# Reading side-chain changes in a minibinder against a transferase

The target is a transferase, or possibly one domain of it. The binder covers a surface of strands and loops where aromatic side chains lie among charged ones, together with an arginine-rich stretch near the N-terminus.

Target sequence: MARLARRVQVENDFGEIMHYDRHTGGGFVSPHARVPESVPVGWGTYVEKGAVVGHGCRLGDGTWIDRDVVLGRDVRVGDNVRIAPEARVGDRARVGSGARVGRRVLVEAGAVVPPDEIVPDDATVRRRGGLRSGYDVAA

Starting minibinder, 91 residues: SKHTYVFKPVDEKKVQEAIKLVNSGKEKDKKEAIEILEEIRAEQTEKNEGVDKALELLKSGKDDEALDVIIGLLKSIRSGEKLKFTMEYDD

Co-folded model of the target and the binder:
Amino acid sequence: MARLARRVQVENDFGEIMHYDRHTGGGFVSPHARVPESVPVGWGTYVEKGAVVGHGCRLGDGTWIDRDVVLGRDVRVGDNVRIAPEARVGDRARVGSGARVGRRVLVEAGAVVPPDEIVPDDATVRRRGGLRSGYDVAA
Amino acid sequence: SKHTYVFKPVDEKKVQEAIKLVNSGKEKDKKEAIEILEEIRAEQTEKNEGVDKALELLKSGKDDEALDVIIGLLKSIRSGEKLKFTMEYDD
Repeated sequence: MARLARRVQVENDFGEIMHYDRHTGGGFVSPHARVPESVPVGWGTYVEKGAVVGHGCRLGDGTWIDRDVVLGRDVRVGDNVRIAPEARVGDRARVGSGARVGRRVLVEAGAVVPPDEIVPDDATVRRRGGLRSGYDVAA
Repeated sequence: SKHTYVFKPVDEKKVQEAIKLVNSGKEKDKKEAIEILEEIRAEQTEKNEGVDKALELLKSGKDDEALDVIIGLLKSIRSGEKLKFTMEYDD
């Protein structure tokens, strides 16, 4: 029968220790992140310390939500997404599977990051009338 | 009980593909995922406990546990660090 780990401890080469608890949906969430129990976090997804996730969100499988990332309300994040530290994703935004969102990126409310898109650090992804990428590098 | 694995960075693209394949739930894809992980193992100069454990779990039908291990490999790759994972299970 399947045996599921309920907690994971991760230690790096510098002796830093990170703890994660299994969350609704099968993923792992730092006890120092704020993720409502009702938000499903998919299998193999890690949510790092300091991250804040609004209600109504859904996080896919194999995704990595790095430290201090802020996701607004009703955000959808696909599978195998990487959101780098301190990025902010506005309410109702969608981040397509396989996307890589750089450090300190701002994804505007309602904006769409297409699947597999690479959004460079410090960029702003603006809302557009469609599913195509609508971002530019912040001035 | 606690199980500890040492994960080293490996080929990210191959690991990402393996995750997709296992997550599909199809036996054909699982077989392909096993082939990919065996390729990764053959390319290693040193034993990778994460790769070995993922293969063991997939071959024994414990696909959910295997997925957790394969994702641990990906986390190690993305961090660029060797990571020691201690997984706690409810027995």

All structures and binding outcomes here are computed predictions, and none comes from an assay.

The binder's fourth helix lies across target residues W43, G44, Y46 and W64, forming salt bridges to R22 and E48. Its second strand pairs with the target strand running from R6 to E11 through backbone hydrogen bonds, and its acidic tail meets target R3 and R6. Each candidate adds one mutation to the current lead, initially the starting design, and is compared with that lead.

## 1. K75F

Binder K75, in the fourth helix, forms a salt bridge with target E48, donates a hydrogen bond to Y20 and rests against Y46. Replacing it with phenylalanine is predicted to impair binding, so the lead stays as it is.

The candidate's placement is too uncertain to read contacts from. A likely cause of the loss is that a phenyl ring can make neither of lysine's polar interactions.

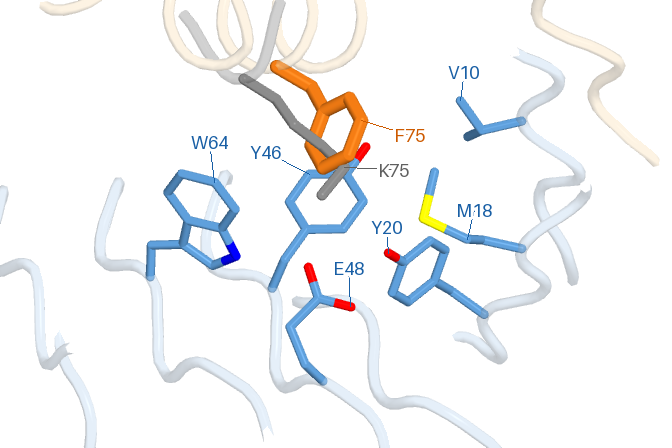
K75F is shown near target Y20, Y46 and E48, with the old side chain in gray, the new one in orange and target residues in blue. Here and below, any dashes link polar atoms that lie close in one sampled model; the text goes by what most predictions agree on, which may be fewer bonds.

## 2. Y89F

Near the end of the binder's second strand, Y89 lies against target R3, L4 and A5. Phenylalanine removes its hydroxyl group, and predicted binding is about the same. The mutation is not kept.

The hydroxyl may be dispensable, although there is no reliable model of where the new ring sits.

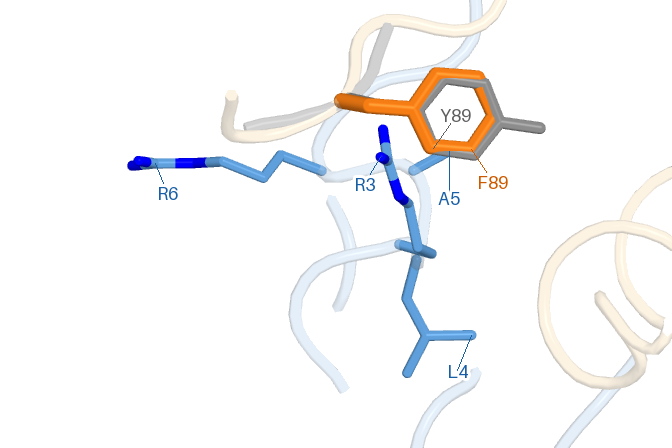
Y89F is shown beside target R3, L4, A5 and R6.

## 3. K75A

Alanine cuts binder K75, which reaches target Y20, Y46 and E48, back to a methyl group. The result is a predicted loss, and lysine stays.

The new contacts cannot be assigned with confidence. Since both a small and a large replacement do worse, the missing lysine chemistry is a more plausible cause than crowding.

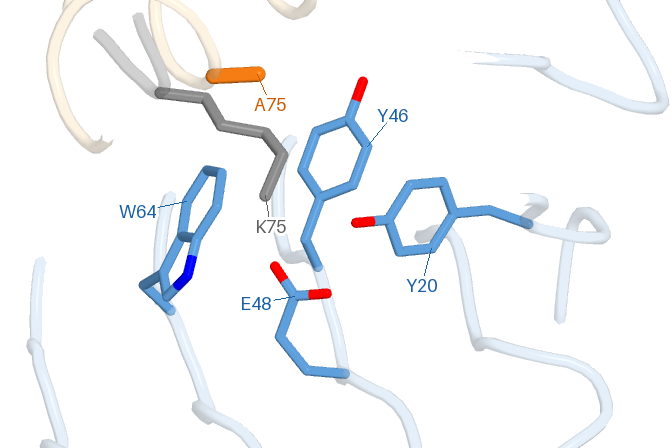
K75A is shown with target Y20, Y46, E48 and W64.

## 4. R78G

Binder R78, in the fourth helix, touches target W64 and R82, bringing two positive charges close together. Glycine removes the whole side chain. Predicted binding holds level, and the lead is unchanged.

G78 has little contact with either residue, while binder D64 gains contact with target A2 and binder K75 settles against target Y20. Relief from repulsion may offset the lost packing.

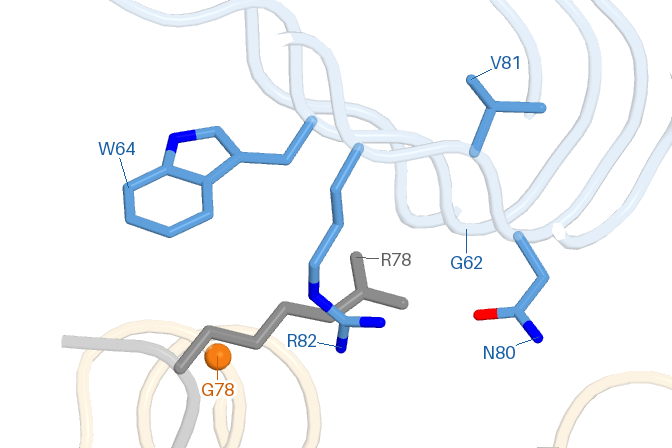
R78G is shown near target W64, N80 and R82.

## 5. R78D

Aspartate reverses the charge of binder R78, next to target W64 and R82. No appreciable change in binding is predicted, so the candidate is set aside.

D78 touches W64 and forms a salt bridge with R82. The attraction may only repay the cost of stripping water from two charged groups.

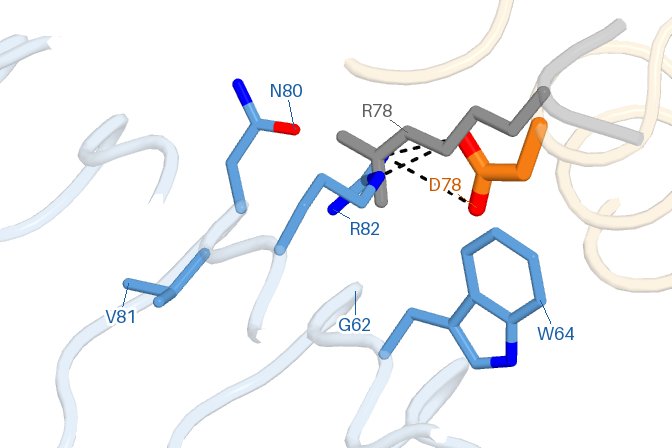
R78D is shown with target G62, W64 and R82.

## 6. K84A

Binder K84, in the second strand, shares a backbone hydrogen bond with target E11. Mutation to alanine is predicted to be neutral and is not carried forward.

A84 keeps the bond, and binder D64 picks up a contact with target A2. This position appears to work through its main chain, which alanine supplies equally well.

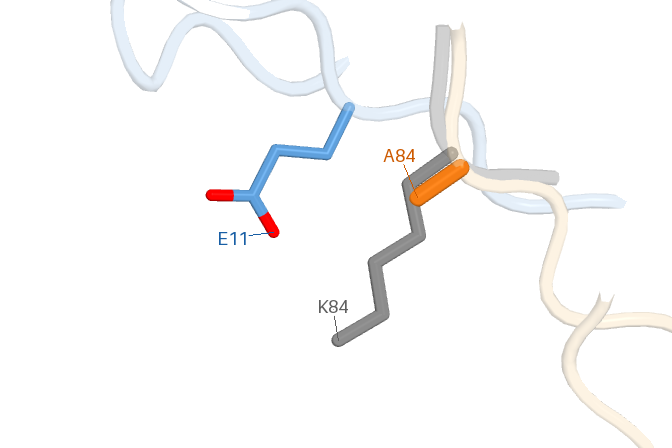
K84A is shown opposite target E11.

## 7. R78E

Glutamate, one carbon longer than aspartate, replaces binder R78 where it meets target W64 and R82. Predicted binding is essentially unchanged, and the lead keeps arginine.

E78 contacts both residues and makes a salt bridge to R82, while binder M87 gains contact with target V8. With both acids neutral, complementary charge alone seems insufficient here.

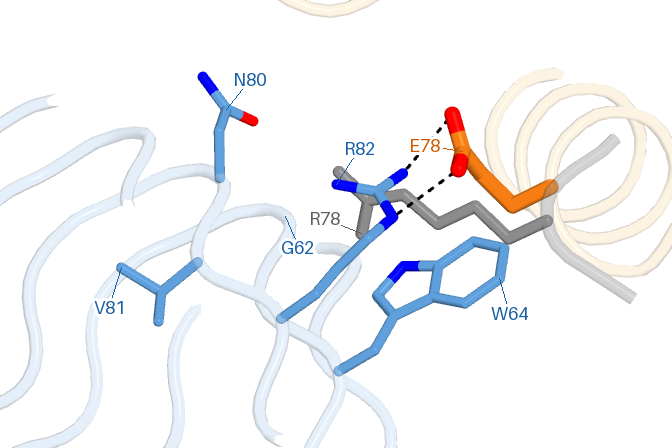
R78E is shown beside target W64, V81 and R82.

## 8. L83A

In the binder's second strand, L83 nestles against target V10 and N12. Shortening it to alanine brings neither a predicted gain nor a loss, and leucine is retained.

Trimming a hydrophobic contact often carries a cost. The modelled complex is too uncertain to explain why none appears here.

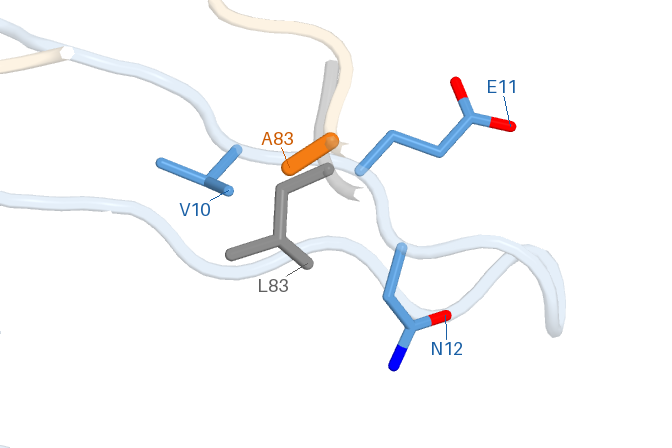
L83A is shown with target V10, E11 and N12.

## 9. K75N

Asparagine puts a short, neutral amide in place of binder K75, the partner of target Y20, Y46 and E48. This is predicted to impair binding, and the candidate is dropped.

No dependable placement is available. Polarity alone does not seem to substitute for lysine, which suggests that its charge, its reach or both matter.

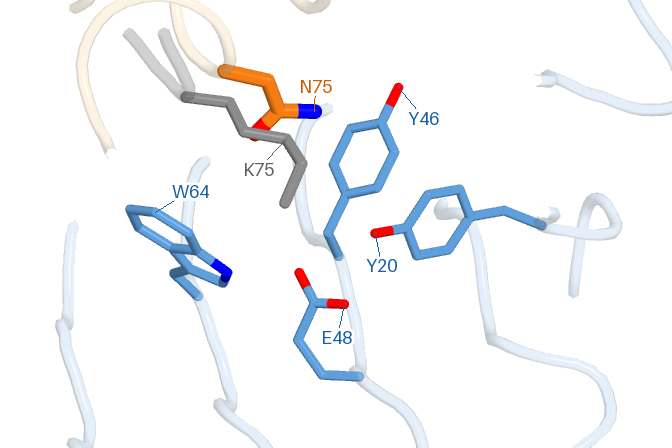
K75N is shown near target Y20, Y46, E48 and W64.

## 10. E81R

Binder E81, early in the second strand, only grazes target N12 and F14. Reversing its charge with arginine leaves predicted binding much as it was, and the lead stands.

The arginine's contacts are uncertain, but the outcome fits a peripheral site with little preference for either charge.

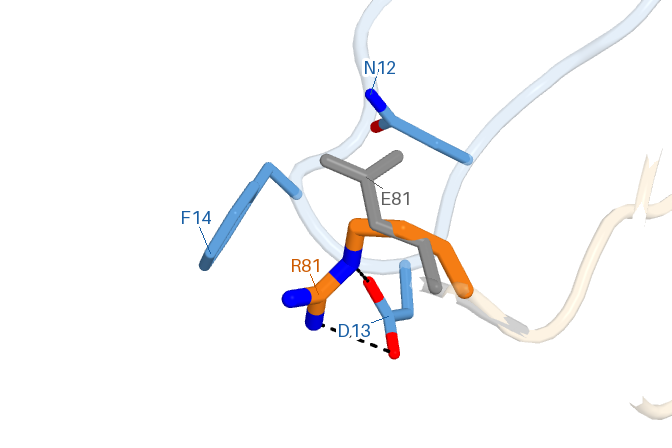
E81R is shown beside target N12, D13 and F14.

## 11. K82D

The neighboring binder residue, K82, makes only marginal contact with target E11, N12 and D13. With aspartate there, the candidate is predicted to bind about as well as the lead, and it is not adopted.

D82 remains just as peripheral. Elsewhere, binder S1 gains a hydrogen bond to target R3, and binder K75 leans on target Y20. The aspartate may be too far from the target's acids to be repelled much.

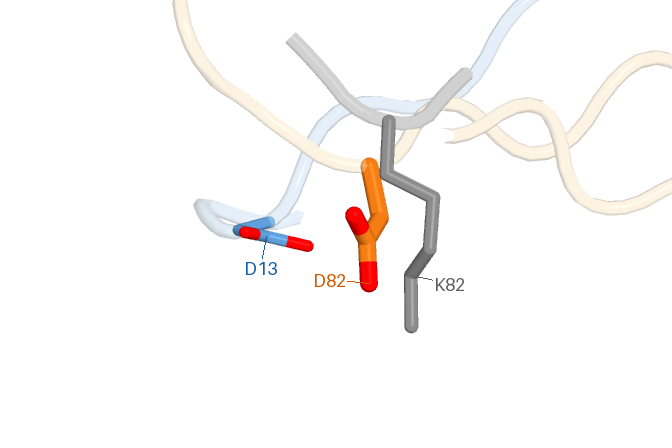
K82D is shown with target D13.

## 12. R78M

Methionine offers a long, uncharged side chain in place of binder R78, which lies against target W64 and the like-charged R82. The result is a large predicted gain, and this candidate becomes the current lead.

M78 keeps both contacts without the repulsion. Binder I71 adds a contact with target F28 and a backbone hydrogen bond to Y46, and binder D64 reaches target R3, although binder K75 loses its hydrogen bond to target Y20.

The site probably favors nonpolar bulk against the tryptophan ring and the arginine's carbon chain. Glycine and the acids also remove the repulsion, but glycine gives up the packing and the acids bring a charge of their own.

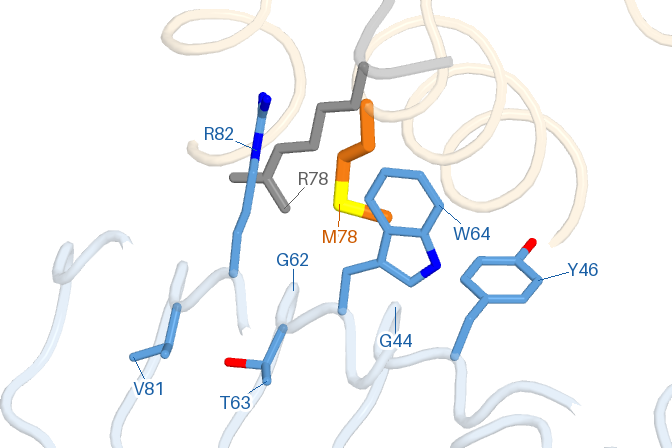
R78M is shown among target Y46, G62, W64 and R82.

## 13. F85I

In the current lead, F85 of the second strand contacts target V10. Isoleucine at this position is predicted to improve binding, making R78M+F85I the lead.

I85 still touches V10. Binder K75 regains its hydrogen bond to target Y20 and also meets V10, while binder I71 reaches target W43. Contacts from binder D64 to target R3 and from binder M87 to target A5 disappear. Isoleucine's branched side chain suits strands, and its smaller size may let the helix settle more favorably.

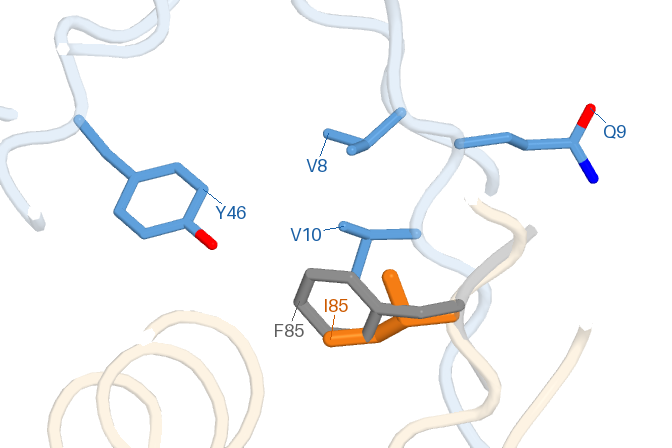
F85I is shown with target V8, Q9, V10 and Y46.

## 14. K75F

Binder K75 now touches target V10 and Y46 while bonding to Y20 and E48. Phenylalanine in this setting produces a large predicted loss, and the lead keeps lysine.

F75 lies against target V10, Y20, Y46 and W64, but the salt bridge and hydrogen bond are gone. Binder I71 loses its contact with target F28 and its backbone bond to Y46, and binder Q16 loses a hydrogen bond to the backbone of target G62. Binder I85 and M87 gain contacts with target V8 and A5, respectively. The added nonpolar contact apparently cannot make up for the lost polar interactions.

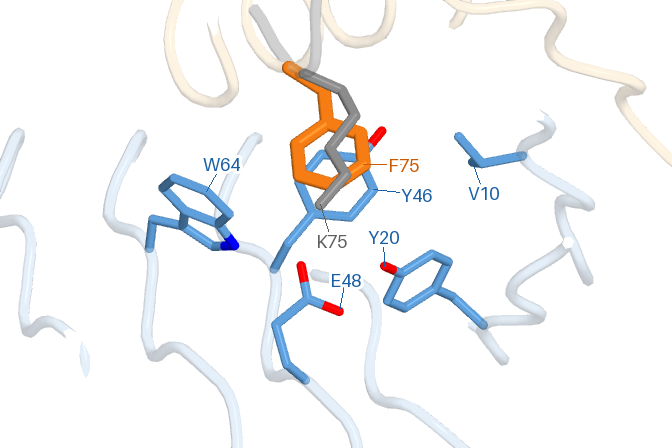
K75F is shown among target V10, Y20, Y46, E48 and W64.

## 15. N23K

Binder N23, in the first helix, rests against target W43. Changing it to lysine has no clear effect on predicted binding, so asparagine remains.

K23 preserves that contact and adds a salt bridge to target D61. As with the acids at position 78, a new charge pair brings no evident benefit, perhaps because water competes for both partners.

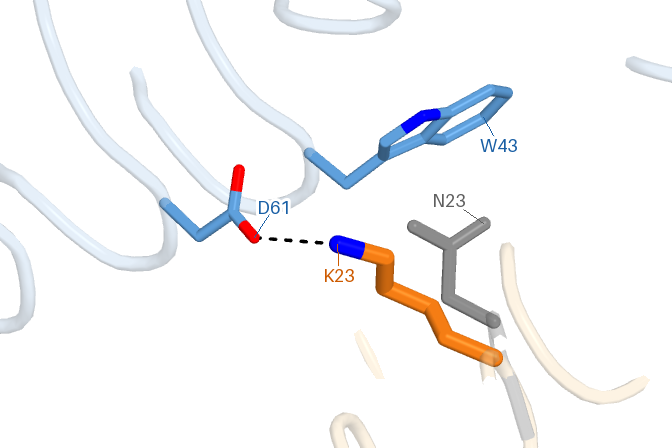
N23K is shown beside target W43 and D61.

## 16. I77S

Binder I77, in the fourth helix, just brushes target R82. Substituting the small, polar serine gives a predicted gain, and the mutation joins the current lead.

S77 is equally marginal to the interface. Binder S79 gains contact with target W64, while binder K75 loses contact with target V10 and binder K82 loses a salt bridge to target D13. These contacts do not clearly explain the gain, though a small adjustment of the helix is possible.

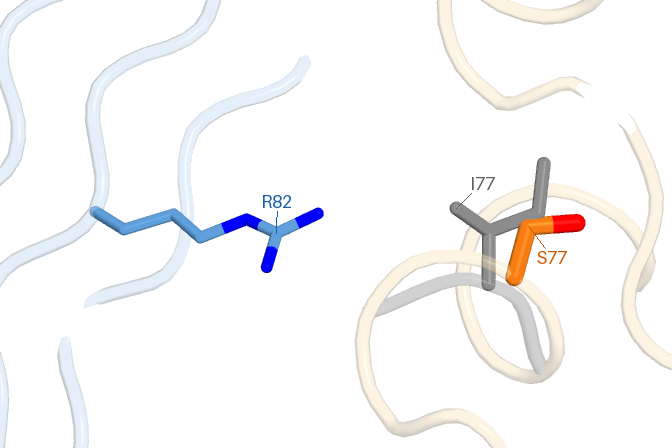
I77S is shown with target R82.

## 17. E81P

Proline replaces binder E81, which now has only a glancing contact with target N12. The mutation is predicted to impair binding and is not kept.

P81 makes only faint contact with target D13, so the contacts offer little explanation. Because arginine is tolerated here in the starting design, the backbone is a likelier cause than the lost charge: proline restricts its geometry and lacks an amide hydrogen.

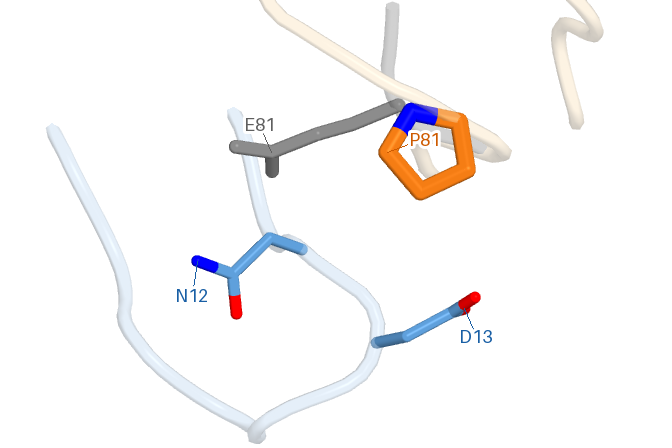
E81P is shown beside target N12 and D13.

## The final lead and what the target favors

The best design overall is candidate 16, R78M+F85I+I77S, with a large predicted gain in binding over the start.

Final sequence: SKHTYVFKPVDEKKVQEAIKLVNSGKEKDKKEAIEILEEIRAEQTEKNEGVDKALELLKSGKDDEALDVIIGLLKSSMSGEKLKITMEYDD

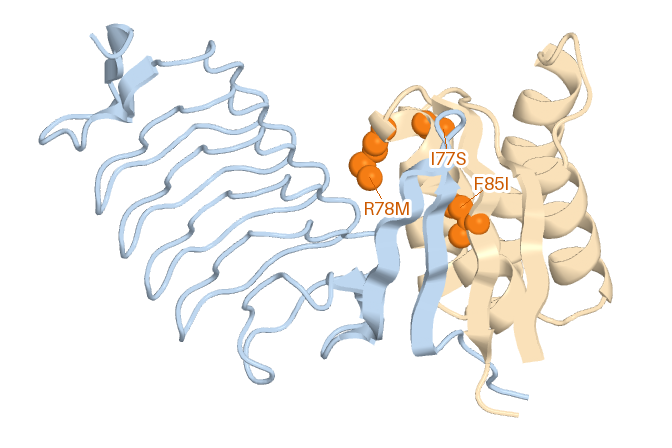
The final complex is shown with the target in pale blue, the binder in pale orange and the side chains of R78M+F85I+I77S as orange spheres.

The predictions favor a binder that lays a helix across the target's aromatic surface and pairs a strand with its N-terminal strand. Two helix positions show the strongest preferences. Binder position 75 favors lysine, which reaches past target Y46 to bond with Y20 and E48. Position 78 favors a long, nonpolar side chain, here methionine, against target W64 and R82. Serine is preferred to isoleucine at 77, for reasons that remain unclear.

Along the strand, binder residues 84, 86 and 88 supply backbone hydrogen bonds, and position 85 favors isoleucine over phenylalanine beside target V10. The final model also places binder I71 against target F28, G44 and Y46, and pairs binder E12, E65, D68, E88, D90 and D91 with target arginines, although no candidate tests these residues.

The predictions argue against replacing binder K75 with an aromatic, small or short polar residue, and against proline at 81. They show no benefit from reversing peripheral charges at 81 or 82, or from adding salt bridges at 23 or 78.